The target is the Inhibitor I9 domain of the subtilisin-like protease Glyma18g48580 from Glycine max.

Target sequence: YIVYMGAHSHGPSPTSADLELATDSHYDLLGSIFGSREKAKEAIIYSYNRHINGFAALLEEEEAADIAKNPNVVSVFLSKEHKLH

Starting minibinder sequence: SRRLRGLRSYLTSMRSRLRVLRKGDVSAKIKAQIAATIEANTKFIEDVNYEIGRVDAAAGSMSEALRQELEADYQDMLINASVLQIAFELLMNQ

Folding the sequences together gives this model.
């Protein structure tokens, strides 16, 4: 699943700290769903933190539905490989 | 910087189409998603403009290290743009 959260919150030349803050926010969000930040880190495949805000993660359908309720999440969709077109 | 200008045009076109869609008869939830995506496009366009400035400033004296950095940055931009494209397509198919 891809969790799309909208625009990034840093400038066009982010520092390592800026990128780490964005990635940490992804861990915190997913950790609230799993009840464990460690499980969140294991599930996240990729954090989109340079030009948009979001992440790709290994999620069950029910977990994806729970994440979609978060006010910071714009939408949740299957990875490009699973998208119907 | 030809690739970067192409990417900027793509993002600008997407943002314009989202602005048209936002004016249409769509739910408040969909309007909020459109607004968030317009903002994402705007921030991304700023990032692309910044990168174009870096390429133009190098003006044919680009080091190997800088060239590799700019190529890596462009690949990251493509990865992030693919997510934005999917979000855009979902909104267009509402």
């Amino acid at each position: 699943y891809i969790v799309y959260m909208g625009a990034h919150s840093h400038g066009p030349s982010p520092t390592s700290a800026d990128l780490e803050l964005a990635t940490d926010s992804h861990y915190d969000l997913l950790g609230s769903i799993f009840g464990s930040r460690e499980k969140a880190k294991e599930a996240i495949i990729y954090s989109y933190n340079r030009h948009i805000n979001g992440f790709a993660a290994l999620l069950e359908e029910e977990e994806a539905a729970d994440i979609a309720k978060n006010p910071n999440v714009v939408s949740v969709f299957l990875s490009k490989e699973h998208k119907l077109h | 910087s030809r690739r970067l200008r192409g990417l900027r045009s793509y993002l600008t076109s997407m943002r314009s189409r989202l602005r048209v869609l936002r004016k249409g008869d769509v739910s408040a939830k969909i309007k909020a998603q459109i607004a968030a995506t317009i903002e994402a496009n705007t921030k991304f366009i700023e990032d692309v403009n910044y990168e174009i400035g870096r390429v133009d400033a190098a003006a044919g004296s680009m080091s190997e290290a800088l060239r590799q950095e700019l190529e890596a940055d462009y690949q990251d931009m493509l990865i992030n743009a693919s997510v934005l494209q999917i979000a855009f397509e979902l909104l267009m198919n509402q």

All structures and changes in binding described here come from a computational model, not from measurement.

The first design makes Asp73Glu and Asn80Glu in the binder's third helix. Asp73 only grazes the target's loop residues Arg50 and His51, while Asn80 lies against target His51 and Ile52 and hydrogen-bonds to their backbone. Predicted binding after these changes remains comparable. Glu80 keeps the backbone bonds and also reaches target Tyr48 and Arg50, but Glu73 finds no steady partner, and the binder's contacts with target Tyr46 and Tyr4 diminish. Gains and losses may cancel. The starting design remains the parent sequence, the one on which new changes are made.

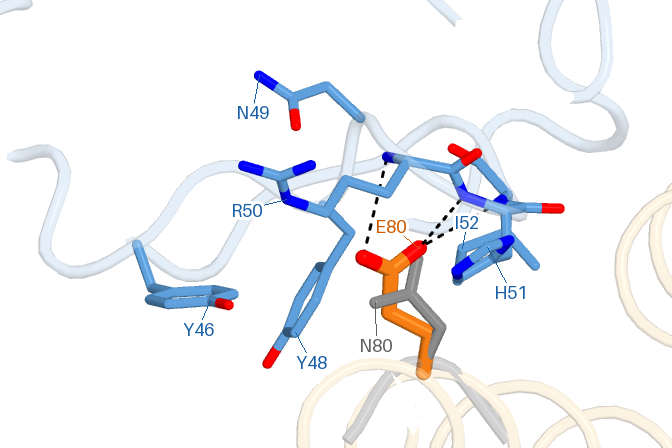
Asn80Glu beside target Tyr48, Arg50, His51 and Ile52, with the old side chain gray, the new one orange and target residues blue. Each close-up shows one of several predicted models, with close polar atoms joined by dashes; a bond that most other predictions lack is treated as absent in the text.

The next design combines Thr37Ile in the second helix with Met77Ser, Ile79Thr and Leu90Val in the third. Thr37 hydrogen-bonds to target Tyr4, Met77 touches target His51, Ile79 rests on target Tyr46 and Tyr48, and Leu90 meets target Phe77. The predicted consequence is greatly weakened binding. No reliable arrangement of the complex emerges. Isoleucine cannot make threonine's side-chain hydrogen bond, and the other changes all remove nonpolar surface, so several losses may add up.

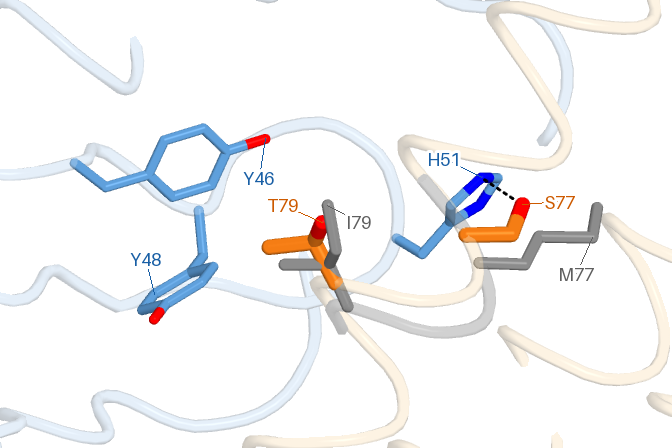
Ile79Thr and Met77Ser near target Tyr46, Tyr48 and His51.

Asp47Phe and Leu84Met alter one residue in each of these helices. Asp47 hydrogen-bonds to the target's His8 and His51 and touches its Pro12, all in loops; Leu84 covers target Tyr4 and Ile52. With these changes, the binder is expected to bind far less avidly. The model cannot place it with confidence. Phenylalanine is bulky and offers the histidines no comparable hydrogen bonding, a plausible cause, although Met84 may contribute.

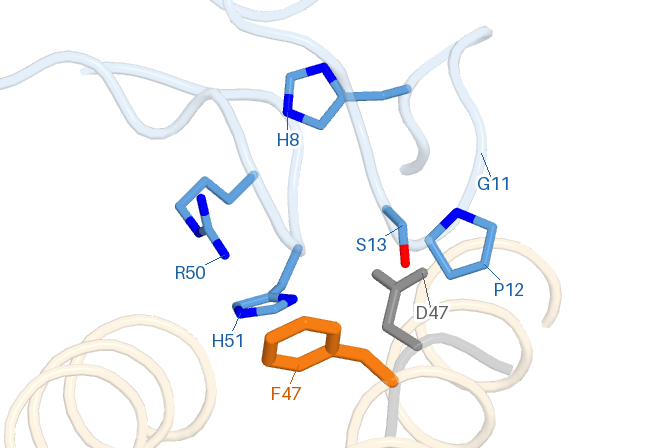
Asp47Phe among target His8, Pro12 and His51.

Asn80Arg and Leu90Arg replace the binder's link to the backbone of target His51 and Ile52 and one of its contacts with target Phe77. If the binder undergoes both, the complex is predicted to form much less readily. Arg90 still lies against Phe77. Arg80 bonds instead to target Tyr46 and the backbone of target Arg50, and binder Asp76 loses its salt bridge to that arginine. A long, positive side chain at position 80 probably suits this already positive loop poorly.

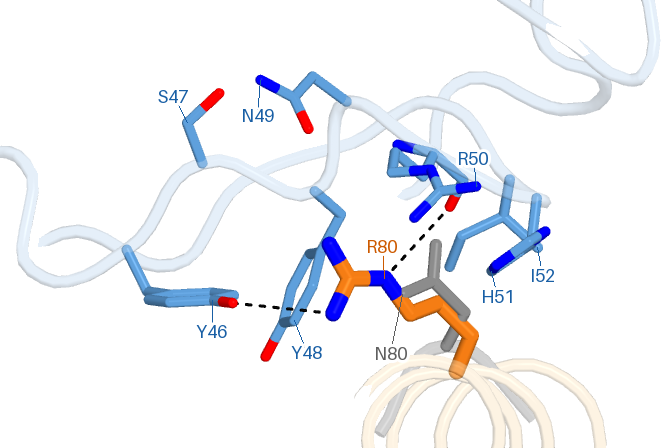
Asn80Arg beside target Tyr46, Tyr48, Arg50, His51 and Ile52.

Another design pairs Asn80Glu, at the same loop, with Ile79Lys, whose original side chain spans the target's strand residues Tyr46 and Tyr48. Introduced into the binder, the pair gives a predicted affinity that is conserved. Lys79 touches only Tyr46, while Glu80 takes up Tyr48 and keeps the backbone bonds to target His51 and Ile52. One neighbor may compensate for the other. The parent sequence is unchanged.

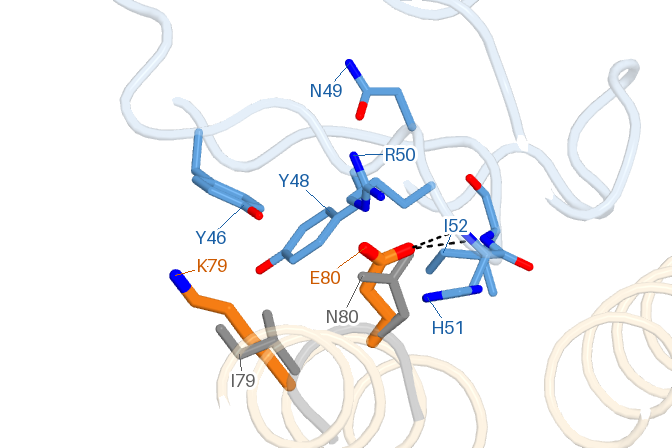
Asn80Glu and Ile79Lys near target Tyr46, Tyr48, His51 and Ile52.

Ala36Trp, Ala40Val and Asp47Leu in the second helix are joined by Asn93Thr in the third. Ala36 sits against target Val74, Ala40 against target Gly6 and Ala7, and Asp47 between target His8 and His51; Asn93 has no steady contact. This variant is predicted to be far less able to bind. Its placement on the target is uncertain. Enlarging the alanines may hold the helix away from the surface, and leucine cannot hydrogen-bond to the histidines.

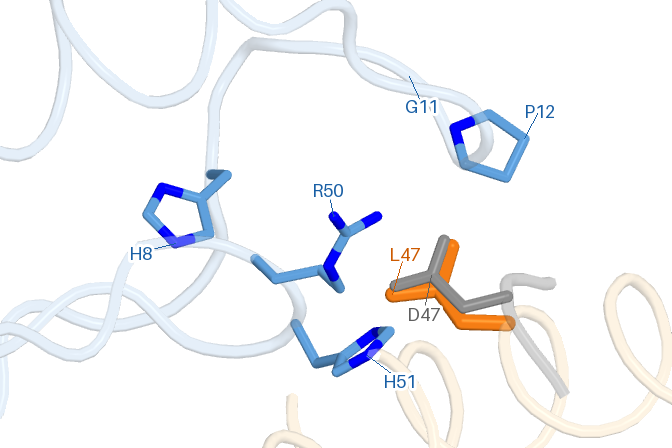
Asp47Leu near target His8, Pro12 and His51.

The following design makes Ala40Phe, Lys43Leu, Leu84Tyr and Ala87Ile. In the second helix, Ala40 and Lys43 line the target's Gly6 to His8 stretch; in the third, Leu84 and Ala87 lie on target Tyr4, with Leu84 also reaching target Ile52. Computed binding after these changes deteriorates sharply. No dependable complex is found. Most of the replacements add bulk where the binder already lies close to the target, which suggests crowding.

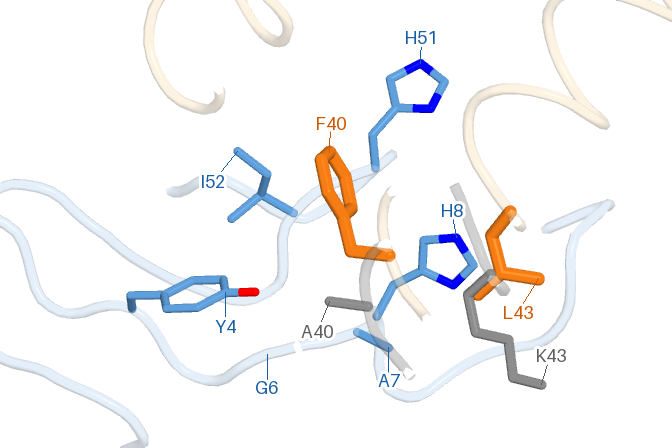
Ala40Phe and Lys43Leu beside target Gly6, Ala7 and His8.

Asp47Glu, Met77Tyr, Leu84Phe and Leu90Ile keep each residue's broad character while changing its shape. Asp47 bonds to target His8 and His51, Met77 touches that same His51, Leu84 meets target Tyr4 and Ile52, and Leu90 meets target Phe77. The modelled consequence is severely weakened binding. The binder has no well-defined position. A longer acid and new aromatic rings may spoil the fit, but their effects cannot be separated.

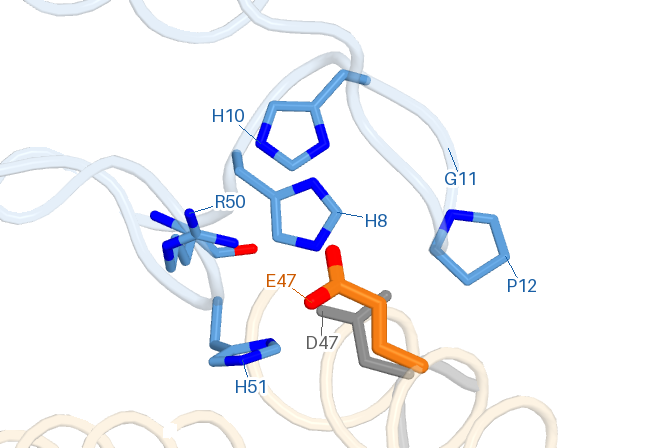
Asp47Glu near target His8, Pro12 and His51, with the variant overlaid on the parent's pose.

Ala40Arg and Ile86Phe alter the binder's contacts with target Gly6 and Ala7 and with target Phe77, respectively. With this pair, the model suggests, the binder may well bind much less avidly. It yields no trustworthy structure of the complex. Glycine and alanine let a helix approach closely, and arginine may be too large for that space, although Phe86 could also be responsible.

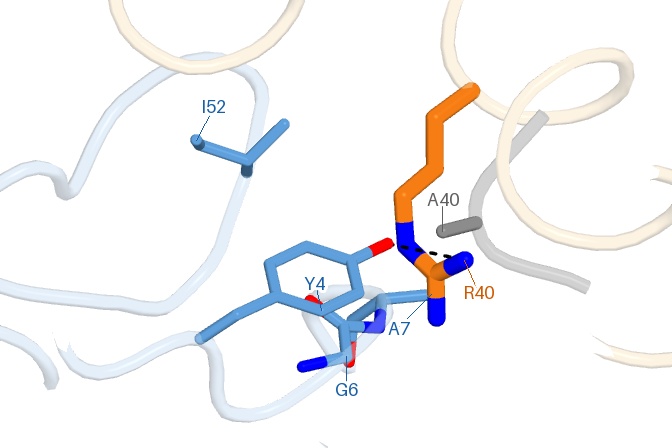
Ala40Arg beside target Tyr4, Gly6, Ala7 and Ile52.

Asp76Thr, Asn80Glu, Gln85Arg and Leu90Arg all fall in the third helix. Asp76 forms a salt bridge with target Arg50, Asn80 holds the backbone of target His51 and Ile52, Gln85 has no steady partner, and Leu90 touches target Phe77. If the binder undergoes these changes, the complex is expected to form more readily. Thr76 still touches Arg50, without the salt bridge, and Glu80 extends its backbone bonding to Arg50 while also meeting target Tyr48. Arg90 stays on Phe77, and Arg85 makes no lasting contact. Moving the negative charge from position 76 to 80 may suit the loop, but earlier designs with Glu80 brought no predicted gain, so the credit belongs to the combination. This design becomes the parent sequence.

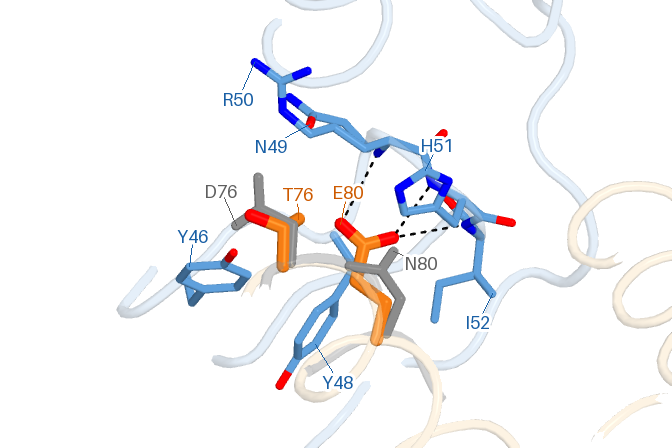
Asn80Glu and Asp76Thr beside target Tyr48, Arg50, His51 and Ile52.

On this new parent come Tyr50Gln and Leu84Tyr. The binder's Tyr50, in the second helix, rests on target Pro12 and Ser13, and Leu84 covers target Tyr4 and Ile52. Together the changes give a predicted affinity that is compromised. Gln50 keeps Pro12 and hydrogen-bonds to Ser13, but Tyr84 only brushes leucine's former partners, and contacts with target Val74 and Tyr46 disappear. The rigid ring may fit this hydrophobic patch less well than leucine.

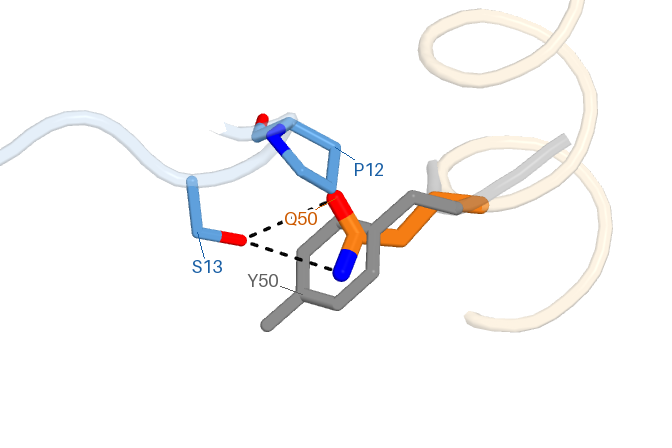
Tyr50Gln beside target Pro12 and Ser13.

The next design makes Gln33Thr, Ala40Arg, Tyr50Trp and Glu80Tyr. Along the second helix, Gln33 bonds to the backbone of target Val74, Ala40 adjoins target Gly6 and Ala7, and Tyr50 lies on target Pro12 and Ser13. Glu80 holds the target's Arg50 to Ile52 backbone. The variant is predicted to leave the binder much less able to bind. Its orientation cannot be established. Threonine may be too short to replace glutamine, tyrosine is unlikely to reproduce glutamate's bonds, and Arg40 again risks crowding.

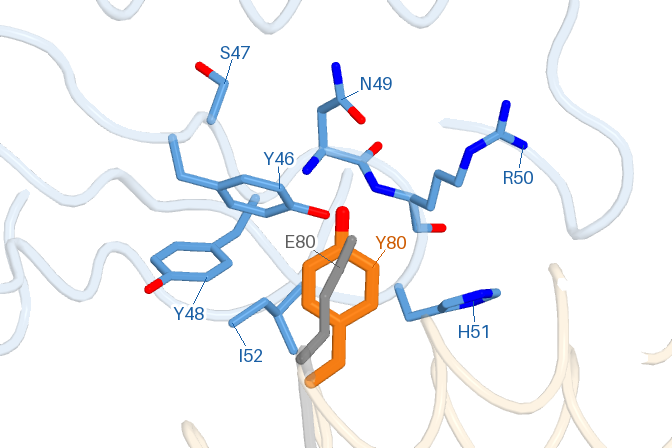
Glu80Tyr near target Tyr48, Arg50, His51 and Ile52, with the variant overlaid on the parent's pose.

Ala36Lys, Asp47Pro, Glu80Ala and Leu84Phe follow. Ala36 touches target Val74, Asp47 bonds to target His8 and His51, Glu80 bonds to the target backbone around His51, and Leu84 meets target Tyr4 and Ile52. Predicted binding after these changes deteriorates greatly. The model settles on no convincing complex. Removing both acids probably leaves the target's loops without their main polar partners, and proline may also distort the second helix.

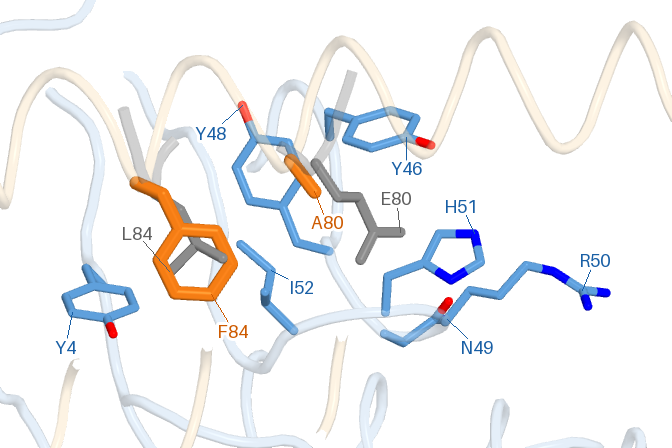
Glu80Ala and Leu84Phe near target Tyr4, Tyr48, His51 and Ile52.

Leu70His and Asp73Glu lie early in the third helix, where Leu70 has no steady target contact and Asp73 only skims target His51. The predicted consequence is strengthened binding. His70 makes no lasting contact either, but the longer Glu73 forms a salt bridge with target Arg50 and a hydrogen bond to His51, while binder Glu80 and Ile79 lose contact with Arg50 and target Tyr46, respectively. Glu73 found no partner in the first design, when Asp76 was present; with Thr76, Arg50 may be free to pair with it. An indirect contribution from His70 remains possible. Both changes enter the parent sequence.

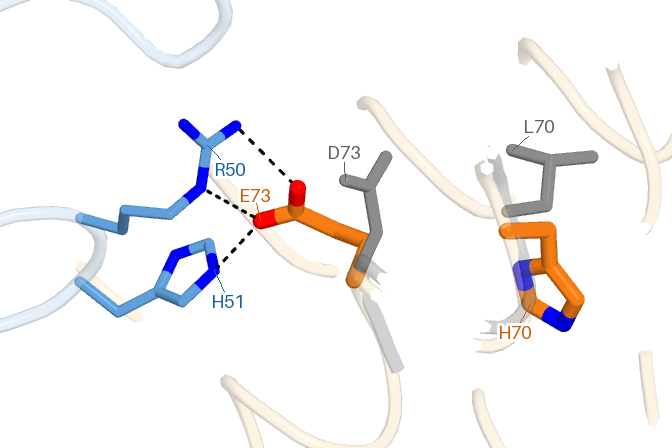
Asp73Glu and Leu70His with target Arg50 and His51.

Thr37Val, Ala40Ile, Glu73Gln and Glu89Lys come next. Thr37 bonds to target Tyr4, Ala40 adjoins target Gly6 and Ala7, Glu73 engages target Arg50 and His51, and Glu89 has no steady partner. With these changes, the binder is expected to bind far less avidly. Val37 loses Tyr4, neutral Gln73 scarcely meets Arg50, and Lys89 contacts nothing consistently. Ile40 additionally reaches target Ile52, but binder Gln33 moves from target Val74 to Ser75. Lost polar bonds and a nudged second helix are plausible causes.

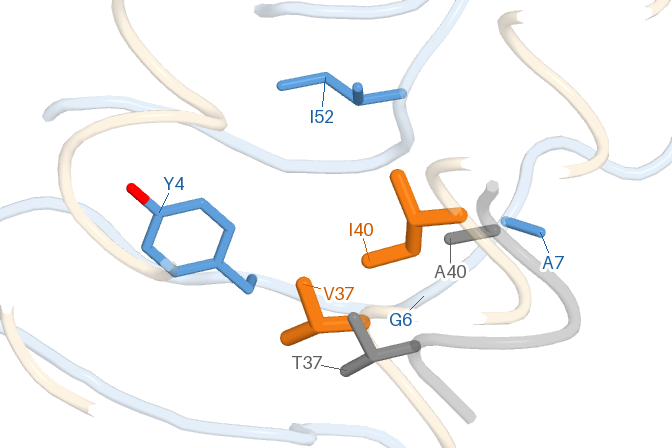
Ala40Ile and Thr37Val near target Tyr4, Gly6, Ala7 and Ile52.

Tyr50Gly and Glu73Trp replace the binder's ring on target Pro12 and Ser13 and its acid at target Arg50 and His51. If the binder undergoes both, the modelled complex forms less readily. Gly50 has no steady contact, and Trp73 leans on His51 without the salt bridge or hydrogen bond. Binder Met77 also loses His51. These losses, and glycine's tendency to loosen a helix, probably outweigh the new aromatic contact.

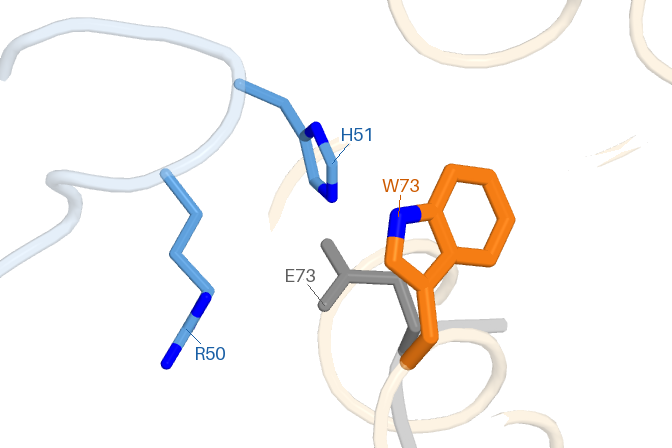
Glu73Trp beside target Arg50 and His51.

Another design makes Asp47Asn, Gln68Ala, Glu73Asp and Thr76Asp. Asp47 bonds to target His8 and His51, Gln68 has no steady contact, Glu73 pairs with target Arg50 and bonds to His51, and Thr76 touches Arg50. Introduced together, they give a predicted affinity that is severely compromised. Asn47 keeps the histidine bonds, and Ala68 remains without a partner. Asp73 hardly reaches the target, while Asp76 regains its salt bridge to Arg50. The charge at position 47 or the reach of Glu73 may matter, but the contacts do not fully explain so large a drop.

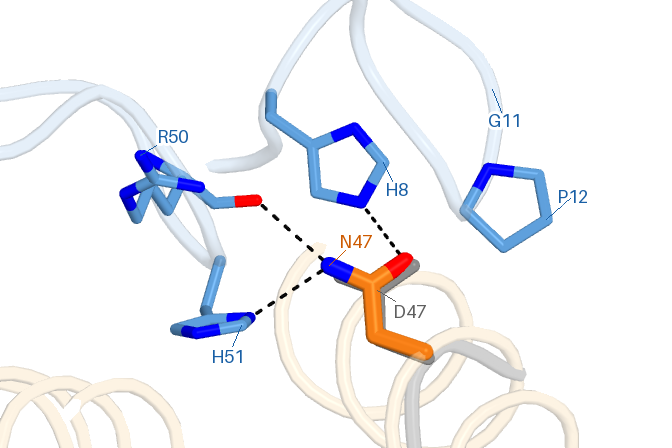
Asp47Asn among target His8, Pro12, Arg50 and His51.

Asp47Glu, Glu73Asp, Met77Leu and Leu84Pro follow. Asp47, Glu73 and Met77 surround target His51, with Glu73 also pairing with target Arg50, and Leu84 lies on target Tyr4 and Ile52. This variant is predicted to be far less able to bind. Glu47 and Leu77 preserve their predecessors' contacts, but Asp73 has no steady partner, Pro84 keeps only Ile52, and binder Tyr50 leaves target Pro12 and Ser13. The shortened acid and a proline within the third helix are the likeliest causes.

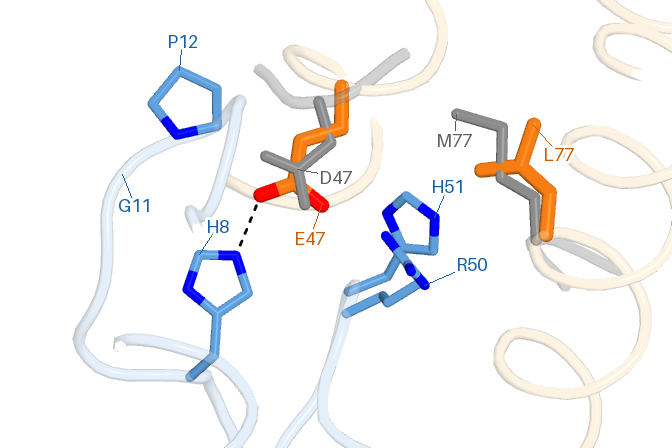
Asp47Glu and Met77Leu near target His8, Pro12 and His51.

Lys43Arg and Phe44Tyr alter neighbors in the second helix. Lys43 lies along target Ala7 and His8 and bonds to the backbone of target His10, while Phe44 touches target His51 and Ile52. Computed binding after these changes deteriorates. Both new residues keep their surface contacts, but Arg43 lacks the bond to His10. That loss may explain the decline, as may the cost of placing tyrosine's hydroxyl near a nonpolar side chain.

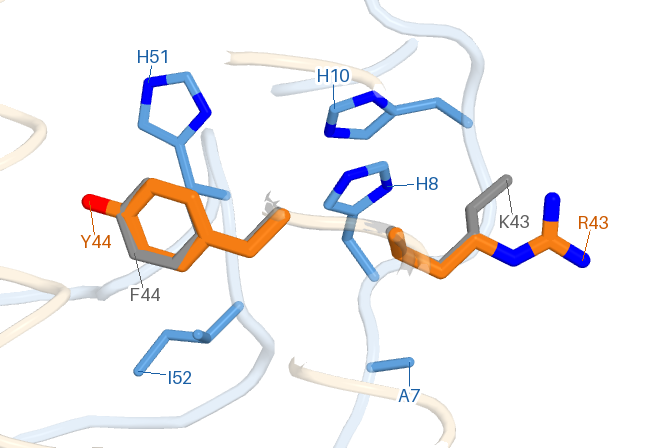
Lys43Arg and Phe44Tyr beside target Ala7, His8, His10, His51 and Ile52.

The best design therefore carries Leu70His, Asp73Glu, Asp76Thr, Asn80Glu, Gln85Arg and Leu90Arg, all in the third helix. It is predicted to bind far better than the starting design, and its interface is modelled with confidence.

Final sequence: SRRLRGLRSYLTSMRSRLRVLRKGDVSAKIKAQIAATIEANTKFIEDVNYEIGRVDAAAGSMSEALRQEHEAEYQTMLIEASVLRIAFERLMNQ

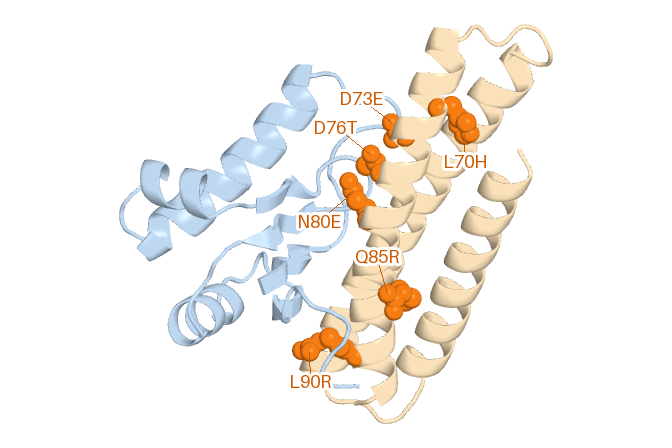
The final complex, with the target pale blue, the binder pale orange and side chains that differ from the start shown as orange spheres.

The predictions favor a binder that surrounds the target's Arg50 to Ile52 loop with well-placed acids. Binder Glu80 bonds to the loop's backbone, Glu73 reaches Arg50 and His51 when position 76 is neutral threonine, and Asp47 links His51 to target His8. Along the second helix, they favor small residues at 36 and 40, hydrogen-bonding Gln33, Thr37 and Lys43, and aromatic Phe44 and Tyr50. In the third, Met77 covers target His51, while aliphatic Val83, Leu84 and Ala87 cover the patch around target Tyr4. Positions 79 and 90 appear more tolerant, accepting lysine and arginine, respectively.

Designs fare worse in the model when they carry bulk at binder position 40, an aromatic ring at 84, arginine at 80, any tested replacement for Asp47, a shorter or uncharged residue in place of Glu73, or proline within a helix. Because changes were always tested in groups, these preferences are inferences from combinations and are not established for any single residue.